Scientist: The target is a DNA-binding MarR family transcriptional regulator from Microbacteriaceae: MSELEQSELKAVLADLVQTNHRLTRVAAQATGNTDSPAMWRTLSALNGAHPMRLGDLAALSRVAQPTMTKLVSGLVESGQLERIPDPADARASLIGITASGVNNLLRWRSELASALVPLFADLSQAEIATLSGAVQIIRDHIDP

The starting nanobody is: EVQLVESGGGLVQAGGSLRLSCVASGIIGGLDGMAWYRQPPGNERDWVATIYGGRLAYADSVKGRFTVSRDNAKNTLYLQMNSLEPEDTATYYCWDAYRDIWGQGTLVTVSS

All structures and binding outcomes here are computed predictions, not measurements.

Numbering each chain sequentially, what does Gly33Asn + Thr50Ile do to the binder?

Colleague: It ranks far worse. In the starting binder, Gly33 in CDR1 grazes target Leu106, and Thr50 in CDR2 hydrogen-bonds to target Asn103. Isoleucine lacks threonine's hydroxyl, but the design has no reliable pose to show which edit matters.

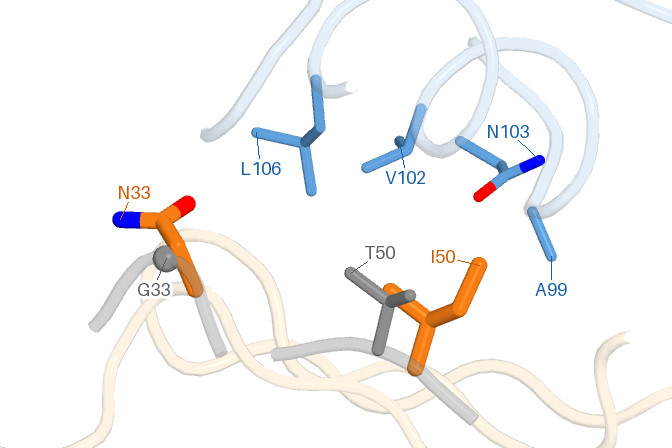
Gly33Asn + Thr50Ile near target Asn103 and Leu106, with old side chains gray, new ones orange and target residues blue. Dashes in these pictures mark polar contacts in a single prediction; a bond that most other predictions lack is treated as absent in the text.

Scientist: What about Gly33Met + Ala57Tyr?

Colleague: That is predicted to weaken binding greatly, with no convincing pose. Ala57 in CDR2 rests against target Ala99 and Val102. Both edits add bulk close to the target, so either may cause crowding.

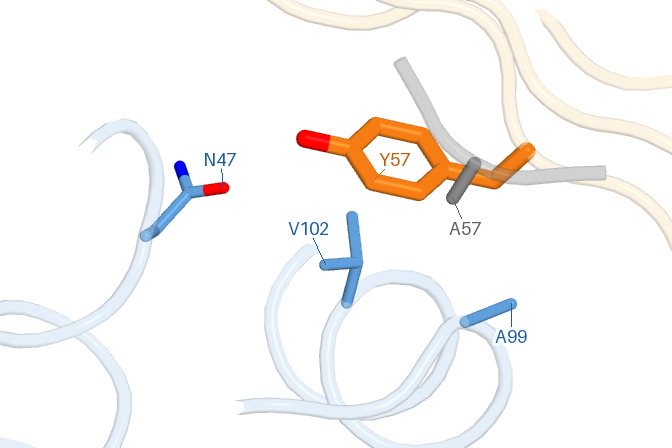
Ala57Tyr beside target Asn47, Ala99 and Val102.

Scientist: And Gly33Leu alone?

Colleague: It ranks far worse, and the binder cannot be placed confidently. Leucine might seem a natural partner for target Leu106, but this position probably needs glycine's small size or backbone freedom. That could also account for both earlier results.

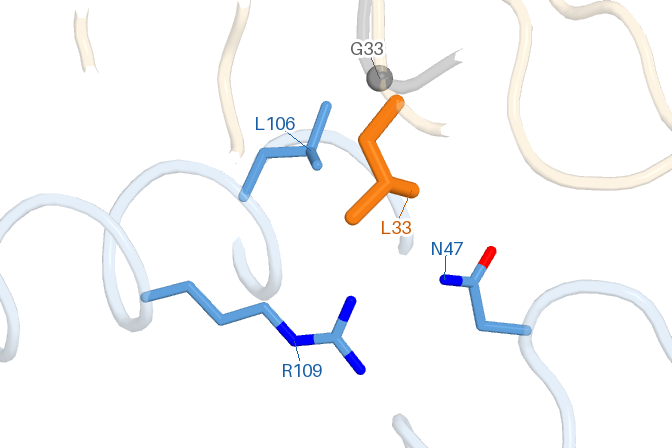
Gly33Leu with target Asn47, Leu106 and Arg109.

Scientist: How does Ile28Leu + Trp95Leu fare?

Colleague: It is expected to hurt badly. Ile28 in CDR1 has no lasting contact, whereas Trp95 in CDR3 lies against target Leu106, Arg107 and Ser110. Losing that broad ring is a plausible cause, though the edits are paired and the new pose is uncertain.

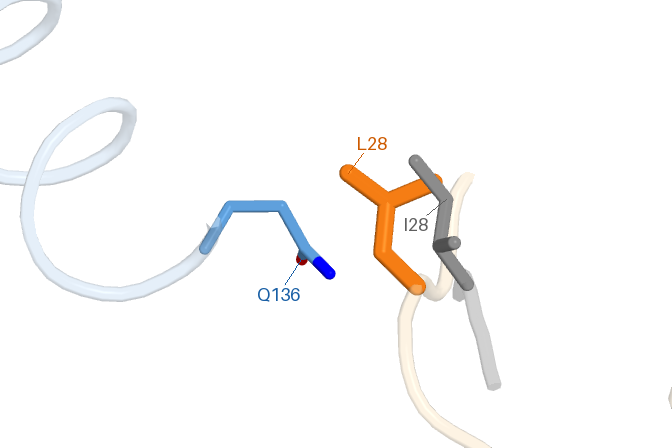
Ile28Leu near target Gln136, with the variant overlaid on the earlier pose.

Scientist: What happens with Arg55Phe + Ala97Asn?

Colleague: Predicted binding weakens sharply. Arg55 in CDR2 hydrogen-bonds to the target backbone at Leu46, Asn47 and Ala49. Ala97 in CDR3 touches target Leu106, and its backbone bonds to target Ser110. A rigid ring or a larger polar group may fit poorly, but no dependable pose emerges to settle it.

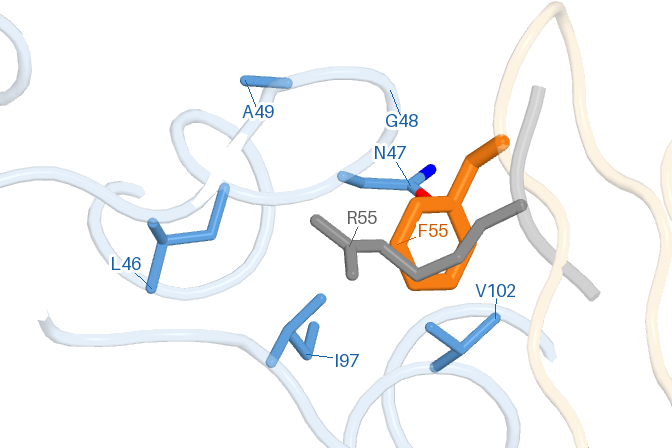
Arg55Phe beside target Leu46, Asn47 and Ala49.

Scientist: What does Ile28Phe do?

Colleague: It ranks about the same. Neither side chain holds a contact with the target, so the ring adds no evident packing. Binder Trp47 picks up target Ser100, but the starting design remains the parent sequence.

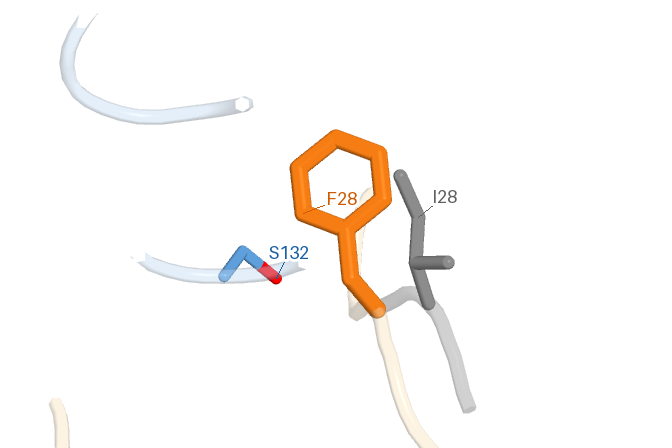
Ile28Phe near target Ser132, with the old binder overlaid on the new pose.

Scientist: And Gly33Leu + Arg55Trp?

Colleague: This ranks far worse, without a trustworthy pose. Tryptophan cannot reproduce arginine's spread of hydrogen bonds to the target backbone. However, Gly33Leu is damaging alone, so this says little about binder position 55.

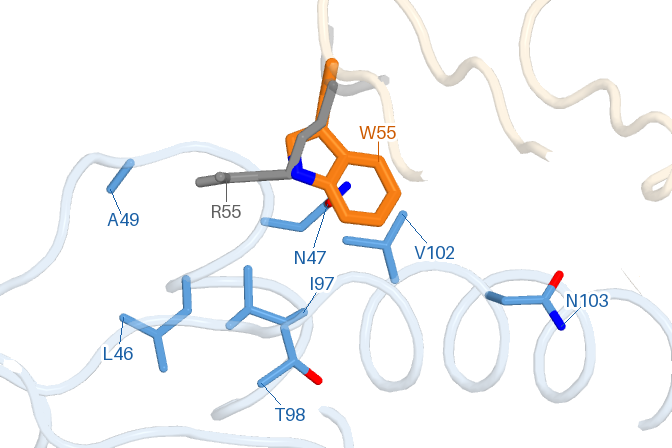
Arg55Trp overlaid on the earlier pose, near target Leu46, Asn47 and Ala49.

Scientist: What about Ala97Ile + Asp100Leu in CDR3?

Colleague: The pair is expected to hurt considerably, and its placement is unresolved. Binder Ala97 sits against target Leu106, while binder Asp100 skims target Ser110 and Ser114. Isoleucine may be too bulky, or leucine may suit those polar neighbours poorly.

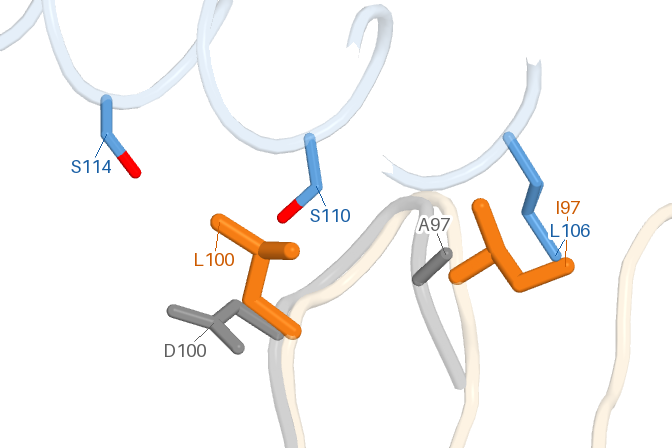
Ala97Ile + Asp100Leu overlaid on the earlier pose, with target Leu106, Ser110 and Ser114.

Scientist: How does Gly29Ser + Tyr52Leu fare?

Colleague: It ranks better and becomes the parent sequence. Leu52 in CDR2 keeps tyrosine's backbone hydrogen bond to target Asn47 and its contacts with target Val102, Leu105 and Leu106, and adds packing against Asn47. Ser29 in CDR1 newly brushes target Gln136 and Arg139, and binder Thr50 gains target Leu106. Leucine may fit this aliphatic patch more neatly, though either edit could be responsible.

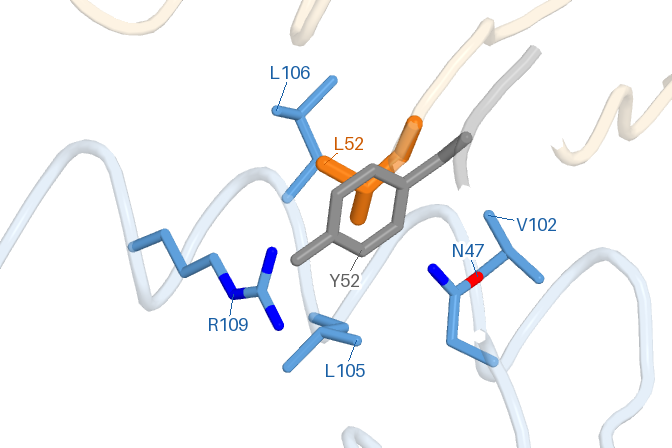
Tyr52Leu among target Asn47, Val102, Leu105 and Leu106.

Scientist: What does Ile28Leu + Gly54Ser do?

Colleague: It is predicted to strengthen binding greatly, and both edits join the parent sequence. Neither position had a stable contact before. Now binder Leu28 nestles against target Ile128, with a backbone hydrogen bond to target Ser132, while Ser54 in CDR2 grazes the target loop at Asn47 and Gly48. Binder Tyr98 also gains target Leu106 and Ser110. Meanwhile, binder Trp47 loses its hydrogen bond to target Asn103, and binder Thr50 and Trp95 stop packing against Leu106.

The new hydrophobic foothold may explain the gain, although neither edit is isolated. The result also points to Trp95Leu as the likelier problem in the earlier pair.

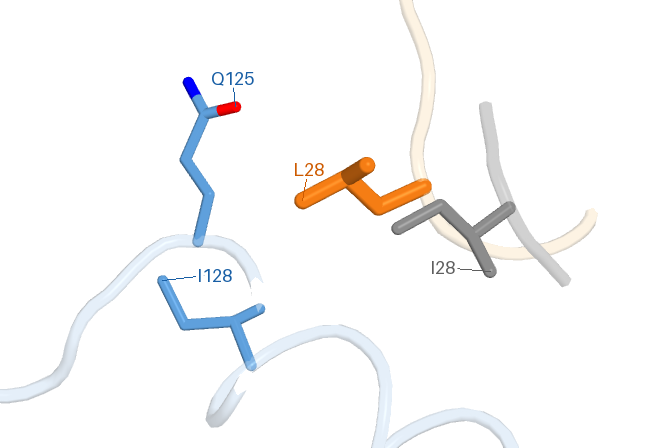
Ile28Leu near target Gln125 and Ile128, with the old binder overlaid on the new pose.

Scientist: And Arg55Gly?

Colleague: It is expected to help, and is carried forward. Arginine's hydrogen bonds to the target backbone and its packing against target Asn47 and Val102 give way to faint contact with Asn47 and Gly48. Binder Leu52 loses Val102 too. The contacts do not explain the gain; perhaps glycine relaxes the CDR2 turn or avoids the cost of confining a long, charged side chain.

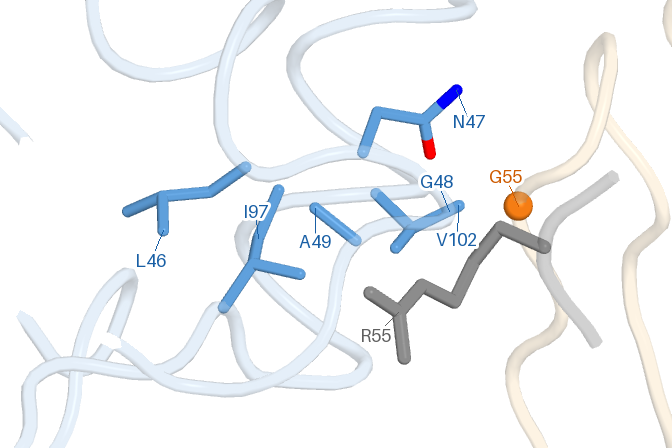
Arg55Gly beside target Asn47, Gly48 and Val102.

Scientist: What about Leu52Val + Ser54Ala?

Colleague: Predicted binding is essentially unchanged, so the parent sequence stays. The shorter valine loses target Leu105 but retains target Leu106 and the backbone bond to target Asn47. Alanine skims the target loop as serine does, suggesting that the hydroxyl is dispensable.

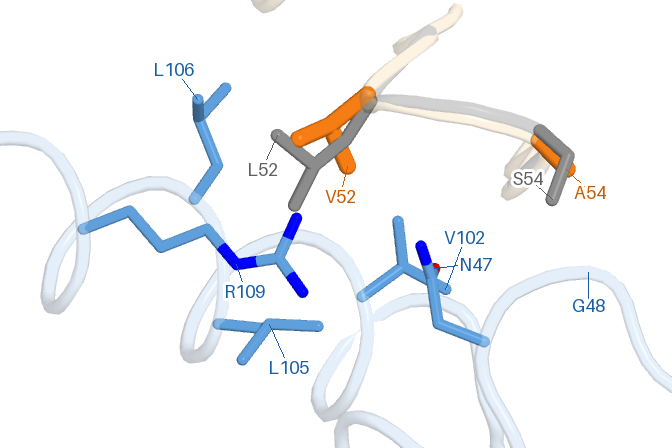
Leu52Val + Ser54Ala with target Asn47, Gly48, Leu105 and Leu106.

Scientist: How does Ala57Pro fare?

Colleague: It ranks worse. Proline meets target Ala99 and Val102 just as alanine does, and binder Leu52 regains Val102, so the contacts offer no explanation. Proline restricts the backbone and removes its amide hydrogen, which may strain this stretch of the binder.

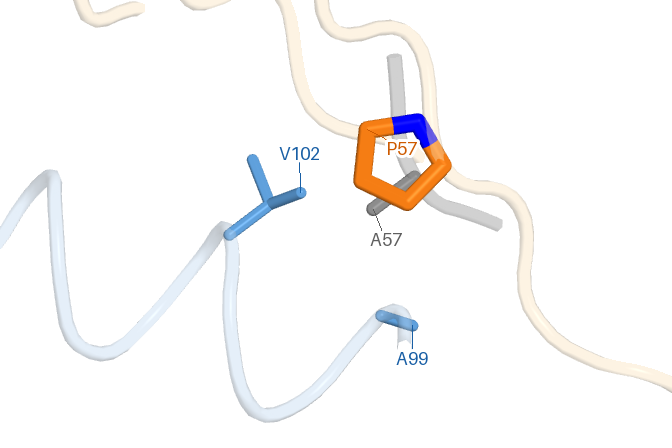
Ala57Pro against target Ala99 and Val102.

Scientist: What happens with Ser54Met + Leu56Tyr?

Colleague: The pair is expected neither to help nor to hurt, and is not kept. Methionine exchanges serine's light loop contact for packing against target Pro144, at the chain's end. Binder position 56, also in CDR2, only grazes target Val102 with either side chain.

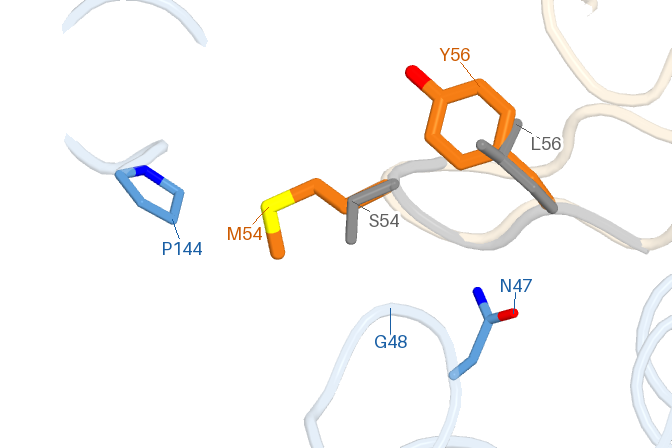
Ser54Met + Leu56Tyr near target Asn47, Gly48 and Pro144.

Scientist: And Gly30Leu + Ser54Met?

Colleague: It ranks about level with the parent sequence, which stays. Leu30 in CDR1 reaches target Gln136, where glycine had no persistent contact, and binder Met54 lies against target Asp143 and Pro144. Hydrophobic side chains may gain little from such polar or terminal partners.

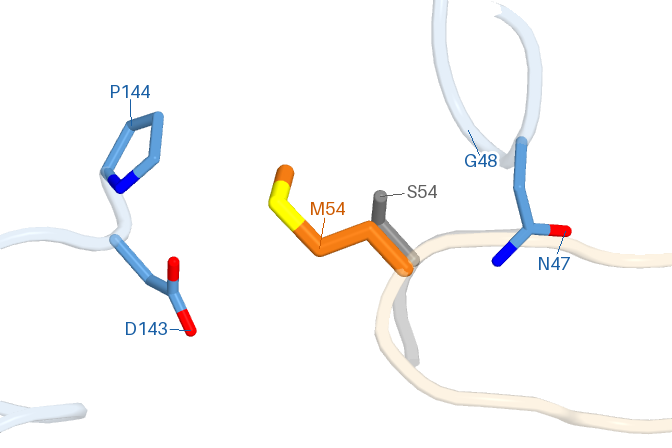
Ser54Met with target Asn47, Gly48, Asp143 and Pro144.

Scientist: What does Leu52Phe + Gly55Arg do?

Colleague: It is predicted to weaken binding substantially. Phenylalanine extends the packing to target Asn47, Val102 and Arg109 but loses the backbone hydrogen bond to Asn47. Arginine recovers its bonds to the target backbone. Its return may be the burden, since removing it helped, or the two large residues may crowd each other.

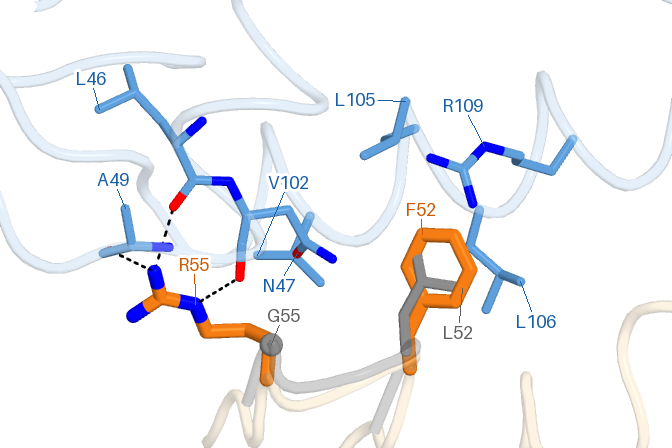
Leu52Phe + Gly55Arg among target Asn47, Val102, Leu106 and Arg109.

Scientist: What about Leu52Phe + Ser54Leu?

Colleague: It ranks about the same and is not adopted. Here binder Phe52 keeps the backbone bond to target Asn47 and adds target Arg109 to its contacts with Leu105 and Leu106. Binder Leu54 reaches target Pro144. Phenylalanine thus seems tolerable, which implicates arginine, alone or together with the ring, in the previous design.

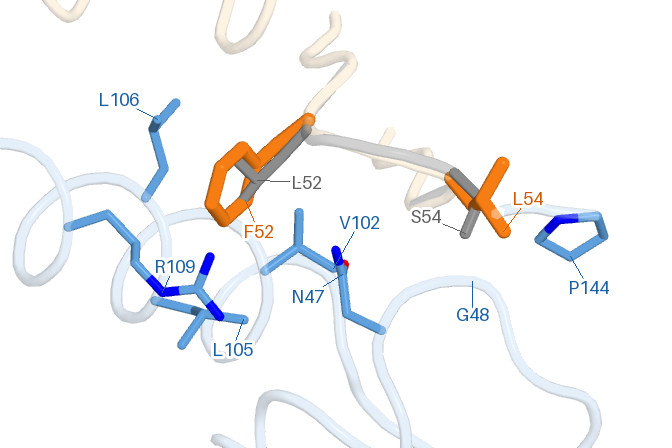
Leu52Phe + Ser54Leu with target Asn47, Leu106, Arg109 and Pro144.

Scientist: Which design is best overall?

Colleague: The one carrying Ile28Leu + Gly29Ser + Tyr52Leu + Gly54Ser + Arg55Gly. It ranks far better than the start and has a confidently predicted interface. Its sequence is: EVQLVESGGGLVQAGGSLRLSCVASGILSGLDGMAWYRQPPGNERDWVATILGSGLAYADSVKGRFTVSRDNAKNTLYLQMNSLEPEDTATYYCWDAYRDIWGQGTLVTVSS

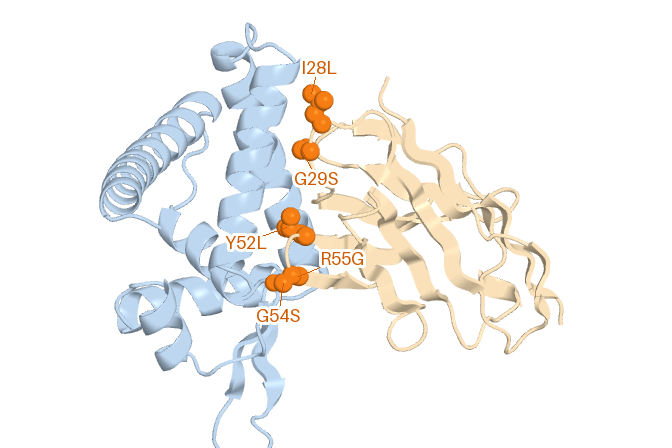
The final complex, with the target pale blue, the binder pale orange and side chains that differ from the start as orange spheres.

Scientist: So what does this target want from a binder?

Colleague: The predictions favor hydrophobic packing along the target helix from Ala99 to Ser110. Binder Leu52, Ala97 and Tyr98 gather around target Leu106, with the tyrosine also covering target Arg109 and Ser110. Binder Ala57 fits against target Ala99 and Val102, and framework Trp47 against Ala99 and Asn103. Binder Leu28 adds a separate hydrophobic contact at target Ile128. Hydrogen bonds run from binder Thr50 to target Asn103, and from the backbones of binder Leu52 and Leu28 to target Asn47 and Ser132, respectively.

On the binder, they favor glycine at 33 and 55, alanine at 57 and a hydrophobic residue at 52 that preserves its backbone bond, while 54 accepts varied side chains. They disfavor bulk at 33, proline at 57 and restoring arginine at 55. Replacing Thr50 or Trp95, or enlarging Ala57 to tyrosine or Ala97 to a bulkier residue, also looks risky, though that evidence comes only from paired edits.